Designing a minibinder for a bacterial response regulator

The target, a response regulator transcription factor from Alphaproteobacteria: MKQTATRNGNRILIVDDDDDFRQILSQQMQLHEGFVATQVATAADALRESRNNSYDFIILDVGLPDMDGREACRVMRRNGVTTPIIMLTGADTEVDTILGLDSGANDYVTKPFRIEVLLARIRALDH

The starting binder, 82 residues long: SLSPEELKKNLKKAVLKDADIGKHTKLLKEAMEFVDEMTTKEKFEKALKEVEKIHEEAEKKGLSEKETIEKILEALKKVAKQ

In silico complex, binder last:
């Protein structure tokens, strides 16, 4: 059905090294917006996924084990990825804010958060 | 009249109601695992009733999010193991 093709716009890449967090976030995204989530734990895997597959949104943690998520975002943008990217951060610092402004990400959300906040940010970028 | 899949989805929504994402994630994951172990409409319906009751009690008594999730986890364990 053509409806399925118009709804293929719900693929999301979740990048976070916390397995429990990734699983809960993936379930919340599916339950509330019907996203189909691919989960990876490292920047290297995120870069591979963004090259090999189309995603409608990327949720990217700053604190990845192999690379700062902001640097991973910059690499994705240099590689031509135009997908909306929302960064997840811990406690804010001036250094994190400055680095985030230059990363090419579309928005930032501080952990912990209510799912409604993240969904509102996604809708603002998708609309 | 709801399918087991729809009941499972509703139960997961009820368990995650008002949760702060990035907080208590281990407890929430454990709760989701017990939901995933359930296969029958009877279990989903029973668990949903218990979870809804716990949320009402939490609101009335002002239970913390952690206390609420812990009560939910206990109820889910009991239903899953019946």
């Amino acid at each position: 059905m053509k409806q399925t093709a118009t709804r293929n716009g719900n693929r999301i890449l979740i990048v976070d090294d916390d397995d429990d967090f990734r699983q809960i976030l993936s379930q919340q995204m599916q339950l509330h917006e019907g996203f189909v989530a691919t989960q990876v734990a490292t920047a290297a895997d995120a870069l591979r996924e963004s090259r090999n597959n189309s995603y409608d949104f990327i949720i990217l943690d700053v604190g990845l084990p192999d690379m700062d998520g902001r640097e991973a975002c910059r690499v994705m943008r240099r590689n031509g990825v135009t997908t909306p990217i929302i960064m997840l951060t811990g406690a804010d610092t001036e250094v994190d804010t400055i680095l985030g402004l230059d990363s090419g990400a579309n928005d930032y959300v501080t952990k912990p958060f209510r799912i409604e906040v993240l969904l509102a940010r996604i809708r603002a970028l998708d609309h | 009249s709801l399918s087991p899949e729809e009941l499972k989805k509703n139960l997961k929504k009820a368990v995650l109601k008002d949760a702060d994402i990035g907080k208590h994630t281990k407890l929430l994951k454990e709760a989701m695992e017990f939901v995933d172990e359930m296969t029958t409409k009877e279990k989903f319906e029973k668990a949903l009733k218990e979870v809804e009751k716990i949320h009402e009690e939490a609101e009335k008594k002002g239970l913390s999010e952690k206390e609420t999730i812990e009560k939910i986890l206990e109820a889910l364990k009991k239903v899953a193991k019946q």

The site spans a helical stretch of the target from D20 to H32, the loop residues P112, F113 and R114, and the neighboring I115. The binder faces it with its first two helices and the loop between them. All structures and binding outcomes here are computed, not measured. Each step mutates the best design so far, initially the starting binder, and is compared with it.

Step 1. True or false: with A19P and I21E, the binder is expected to bind less well.

Prediction: True, far less well. In the binder's loop, A19 only grazes target F113 and R114, while I21 nestles among F21, I24, Q28, F113 and I115. The variant has no reliable bound structure. A charge in that largely nonpolar pocket is probably costly, though proline may also distort the loop.

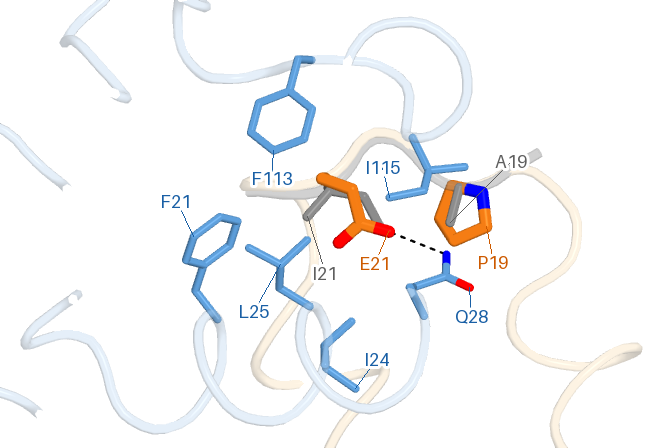
Binder I21E and A19P near target F21, F113 and I115, with old side chains gray, new ones orange and target residues blue. Dashes in these pictures mark polar contacts in a single prediction; the text follows the consensus of the predictions, so the two can differ.

Step 2. Indicate whether K13F with G22A raises, lowers or preserves binding.

Prediction: Lowers it sharply. Binder K13, in the first helix, rests on target L31, and loop residue G22 brushes target F21 and P112. No convincing complex emerges, and either mutation could be responsible.

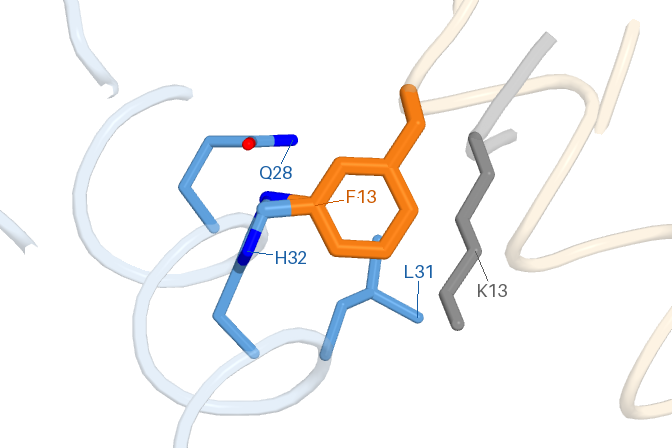
Binder K13F beside target Q28, L31 and H32.

Step 3. Suppose someone swapped in L16Y. Would that be an upgrade?

Prediction: No, a downgrade. L16, in the binder's first helix, lies against target I24 and Q28. With tyrosine, the binder cannot be placed with confidence, perhaps because the larger ring does not fit.

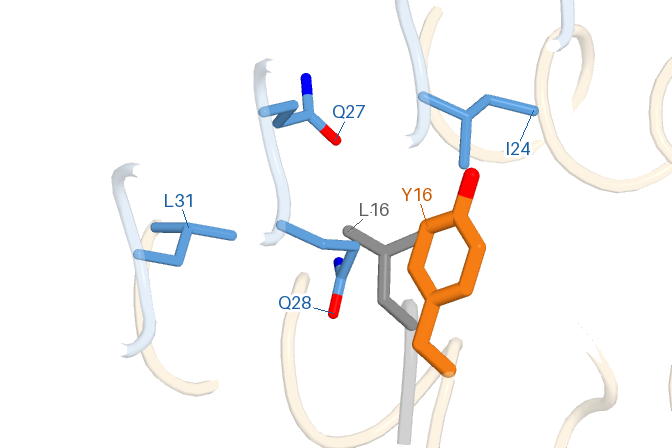
Binder L16Y beside target I24, Q27, Q28 and L31.

Step 4. Tell me whether I21A with K29Q affects binding.

Prediction: It seems to: binding weakens. Binder A21 keeps the backbone hydrogen bond and packing with target F113 but loses the rest of the pocket. In the second helix, Q29 trades a salt bridge to target D20 for a hydrogen bond to Q23. New hydrogen bonds to target Q27 and Q28 apparently do not compensate, and binder D18 loses its salt bridge to R114.

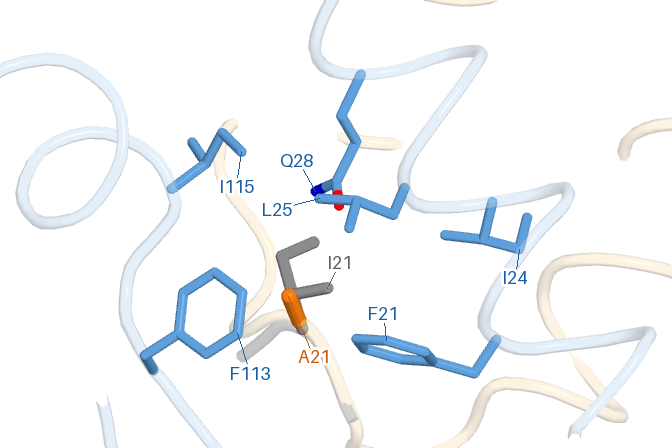
Binder I21A among target F21, I24, F113 and I115.

Step 5. Is K12R with I21A an upgrade over the best design so far?

Prediction: No, it's a downgrade. Binder K12 leans on target L31, which arginine hardly reaches. A21 again holds only target F113, and the salt bridge to R114 again disappears. Alanine recurs in both setbacks, suggesting it is too small, though it is never tested alone.

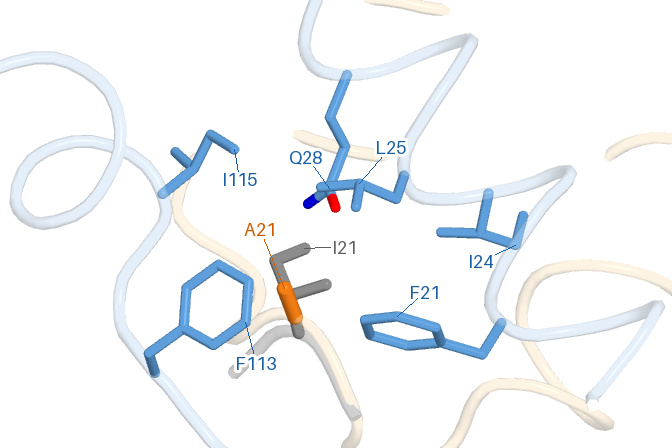
Binder I21A facing target F21, L25, F113 and I115.

Step 6. True or false: with G22I, the binder is expected to bind less well.

Prediction: True, by a wide margin. Binder G22 makes only glancing contact with target F21 and P112, yet isoleucine leaves no credible complex. The loop may need glycine's small size or backbone freedom, which would also fit step 2.

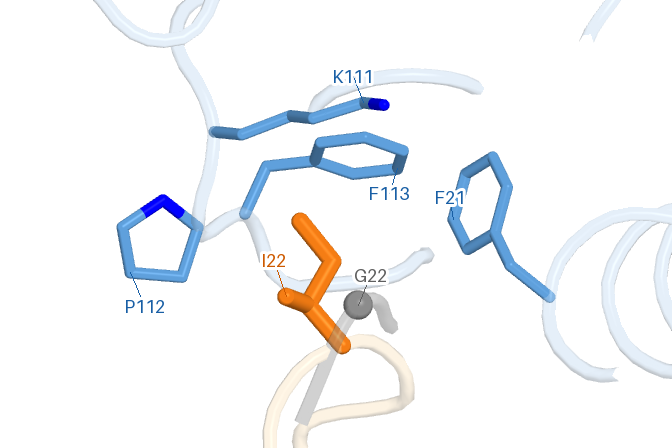
Binder G22I near target F21, K111, P112 and F113.

Step 7. Indicate whether L16H with K29E raises, lowers or preserves binding.

Prediction: Lowers it. Binder H16 retains target Q28 but loses I24. Binder E29 gives up target Q23 and the salt bridge to D20, placing a negative charge beside that aspartate. Both lost packing and repulsion may contribute.

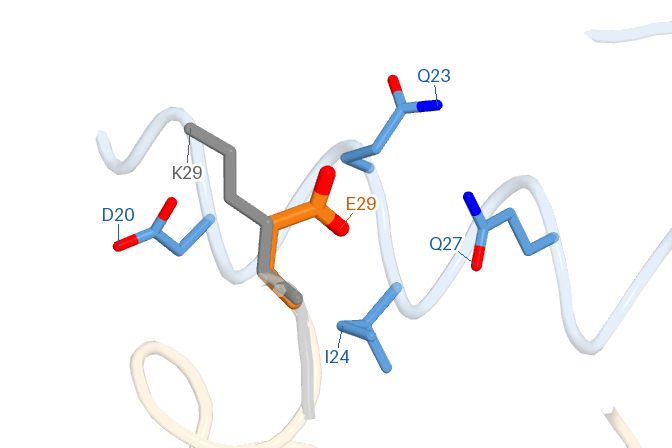
Binder K29E beside target D20, Q23, I24 and Q27.

Step 8. Suppose someone swapped in D20I and I21V. Would that be an upgrade?

Prediction: Yes, an upgrade. The binder's D20 scarcely meets target P112, F113 and R114, whereas isoleucine settles against them. Binder V21 keeps target F21, F113, I115 and the backbone hydrogen bond, exchanging I24 and Q28 for L25. A more nonpolar loop plausibly suits the proline and phenylalanine rings, but neither mutation can take sole credit. Both carry forward.

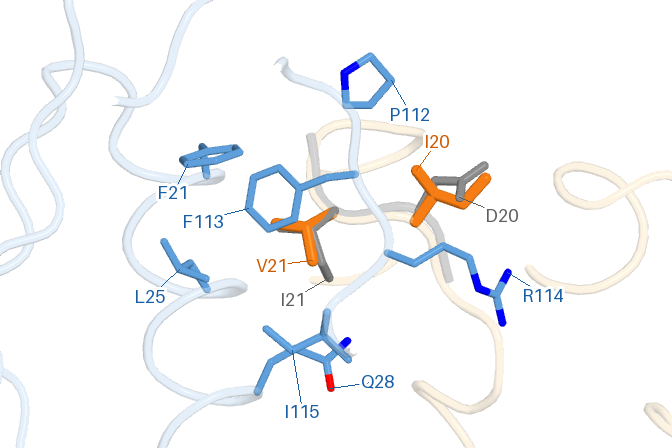
Binder I21V and D20I against target F21, L25, P112, F113, R114 and I115.

Step 9. Tell me whether K12R with L16F affects binding.

Prediction: It seems to: binding weakens greatly. Binder R12 stays on target L31, and F16 extends from Q28 to I24 and L31. Binder K29 loses a salt bridge to target D19, present since step 8. These contacts do not readily explain so large a drop.

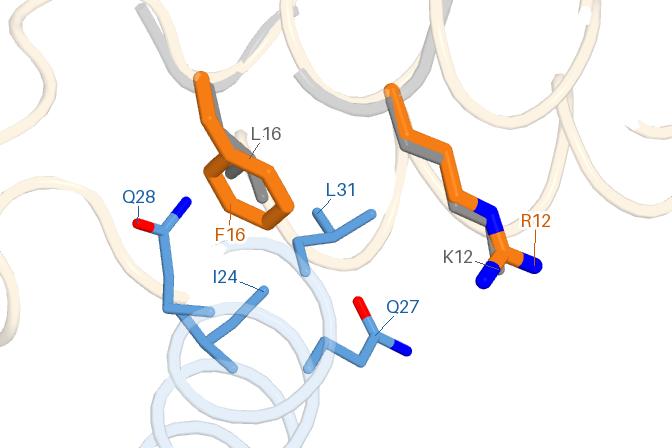
Binder L16F and K12R beside target I24, Q27, Q28 and L31.

Step 10. Is K29L with M32L an upgrade over the best design so far?

Prediction: Yes, it's an upgrade. Binder L29 gives up salt bridges to target D19 and D20 but keeps packing on D20 and Q23 and adds I24. Binder K26 now pairs with target D20. Binder M32 rests on target Q27, while L32 only skims I24 and Q27. The gain may come from covering nonpolar I24 while another lysine satisfies the aspartate. Both mutations are kept.

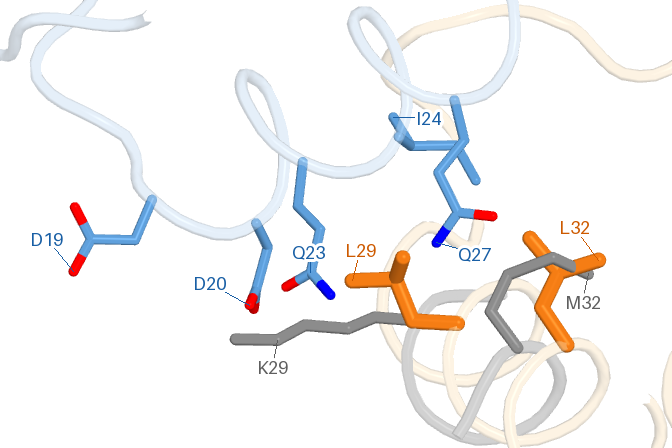
Binder K29L and M32L along target D19, D20, Q23, I24 and Q27.

Step 11. True or false: with V21I and L29K, the binder is expected to bind less well.

Prediction: True, it binds less well. Both mutations restore starting residues. Binder I21 touches target Q28 instead of L25, and K29 regains its salt bridge to D20 but leaves I24. Binder K12 gains a hydrogen bond to target Q27. Nonpolar packing seems to outweigh these polar gains, though the two reversions cannot be separated.

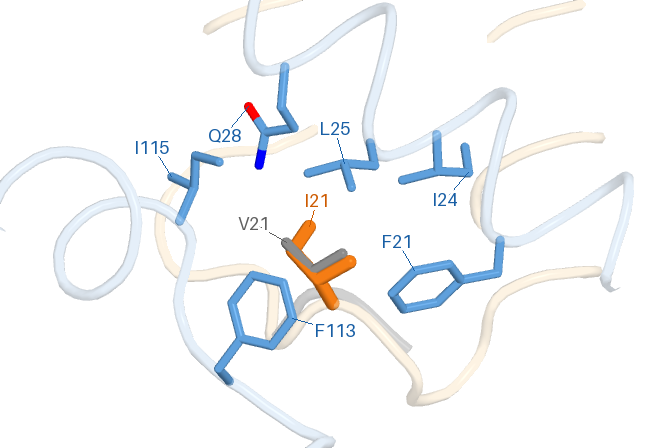
Binder V21I among target F21, L25, Q28, F113 and I115.

Step 12. Indicate whether L16D with K26E raises, lowers or preserves binding.

Prediction: Lowers it steeply. Binder L16 sits on target Q28, and K26 pairs with target D20. The variant finds no dependable placement. Aspartate removes a nonpolar side chain and glutamate could repel target D20, so either may be harmful.

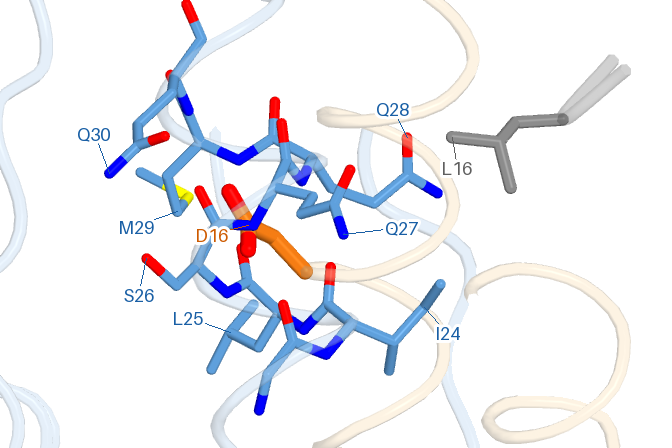
Binder L16D, laid onto the earlier design's pose, near target I24, Q27 and Q28.

Step 13. Suppose someone swapped in L16I. Would that be an upgrade?

Prediction: No, a large downgrade. Both side chains lie against target Q28, so the contacts offer no explanation. Isoleucine branches closer to the backbone and may suit this helix position less well. Given the other replacements here, leucine's particular shape seems to matter.

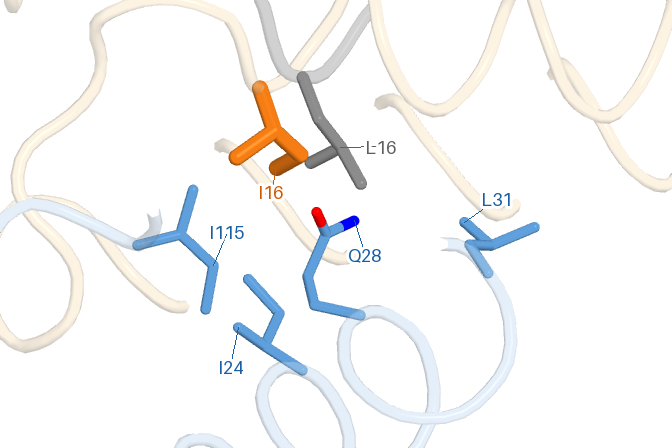
Binder L16I near target I24, Q28, L31 and I115.

Step 14. Tell me whether V21E with K26H affects binding.

Prediction: It seems to: binding weakens drastically. Binder V21 fills the pocket of target F21, L25, F113 and I115, and K26 supplies the salt bridge to target D20. As in step 1, glutamate at 21 comes with no trustworthy complex. Burying its charge is a likely problem, and mostly neutral histidine is probably a poor substitute for lysine.

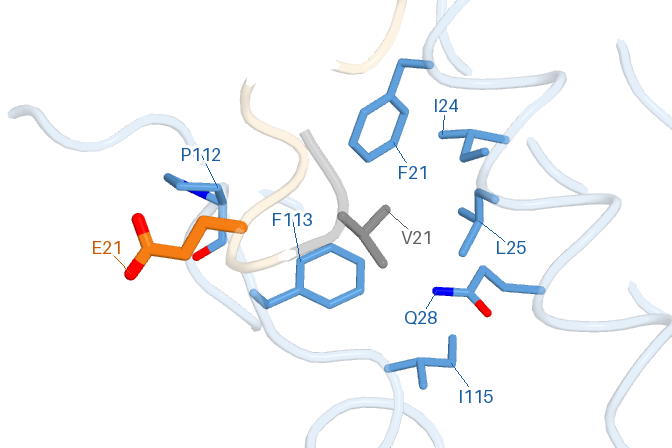
Binder V21E, laid onto the earlier design's pose, among target F21, L25, F113 and I115.

Step 15. Is K13L an upgrade over the best design so far?

Prediction: Yes, it's an upgrade. Binder K13 contacts target L31, while leucine covers H32 as well. A compact nonpolar side chain probably matches this end of the target helix better than a charged one. This mutation acts alone, earns the credit and carries forward.

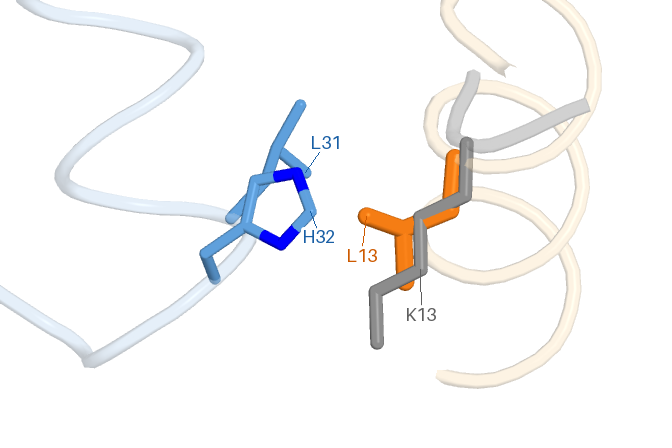
Binder K13L against target L31 and H32.

Step 16. True or false: with K26R and L28I, the binder is expected to bind less well.

Prediction: True, much less well. Binder R26 stays positive but loses the salt bridge, barely reaching target D20. Binder I28 presses on target I24, which L28 only grazes, and binder V21 loses target L25. The broken charge pair or a shift in packing could explain the drop.

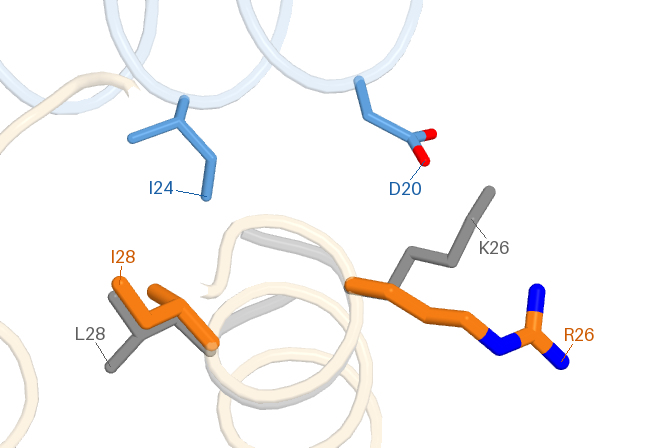
Binder K26R and L28I beside target D20 and I24.

The best design overall comes from step 15 and carries K13L, D20I, I21V, K29L and M32L. It is predicted to bind far better than the start, with a confidently modelled interface.

Its sequence: SLSPEELKKNLKLAVLKDAIVGKHTKLLLEALEFVDEMTTKEKFEKALKEVEKIHEEAEKKGLSEKETIEKILEALKKVAKQ

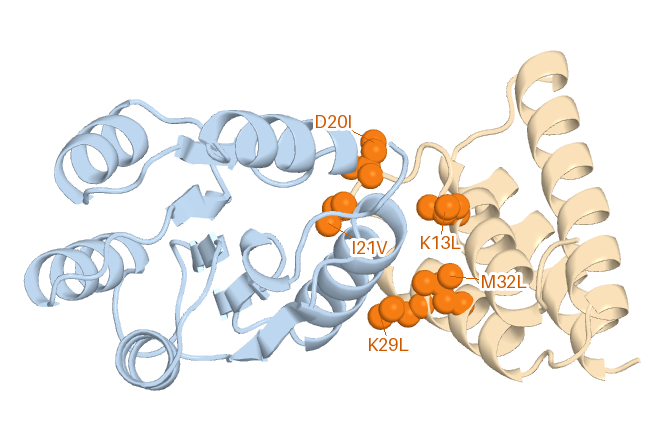
The final complex, with the target pale blue, the binder pale orange and side chains that differ from the start as orange spheres.

The predictions favor a compact, nonpolar binder loop. Valine at binder position 21 occupies the pocket of target F21, L25, F113 and I115, with a backbone hydrogen bond to F113. Isoleucine at 20 covers target P112 and F113, and glycine remains at 22. Along the target helix, they favor binder leucines: 13 against L31 and H32, 16 against Q28, and 29 against D20, Q23 and I24. Lysine at binder position 26 supplies the partner for target D20.

The predictions argue most directly against isoleucine at binder position 22 and tyrosine or isoleucine at 16. On the weaker evidence of paired mutations, they also discourage glutamate or alanine at 21, acidic residues facing target D20, and replacing the binder's K26, even with arginine.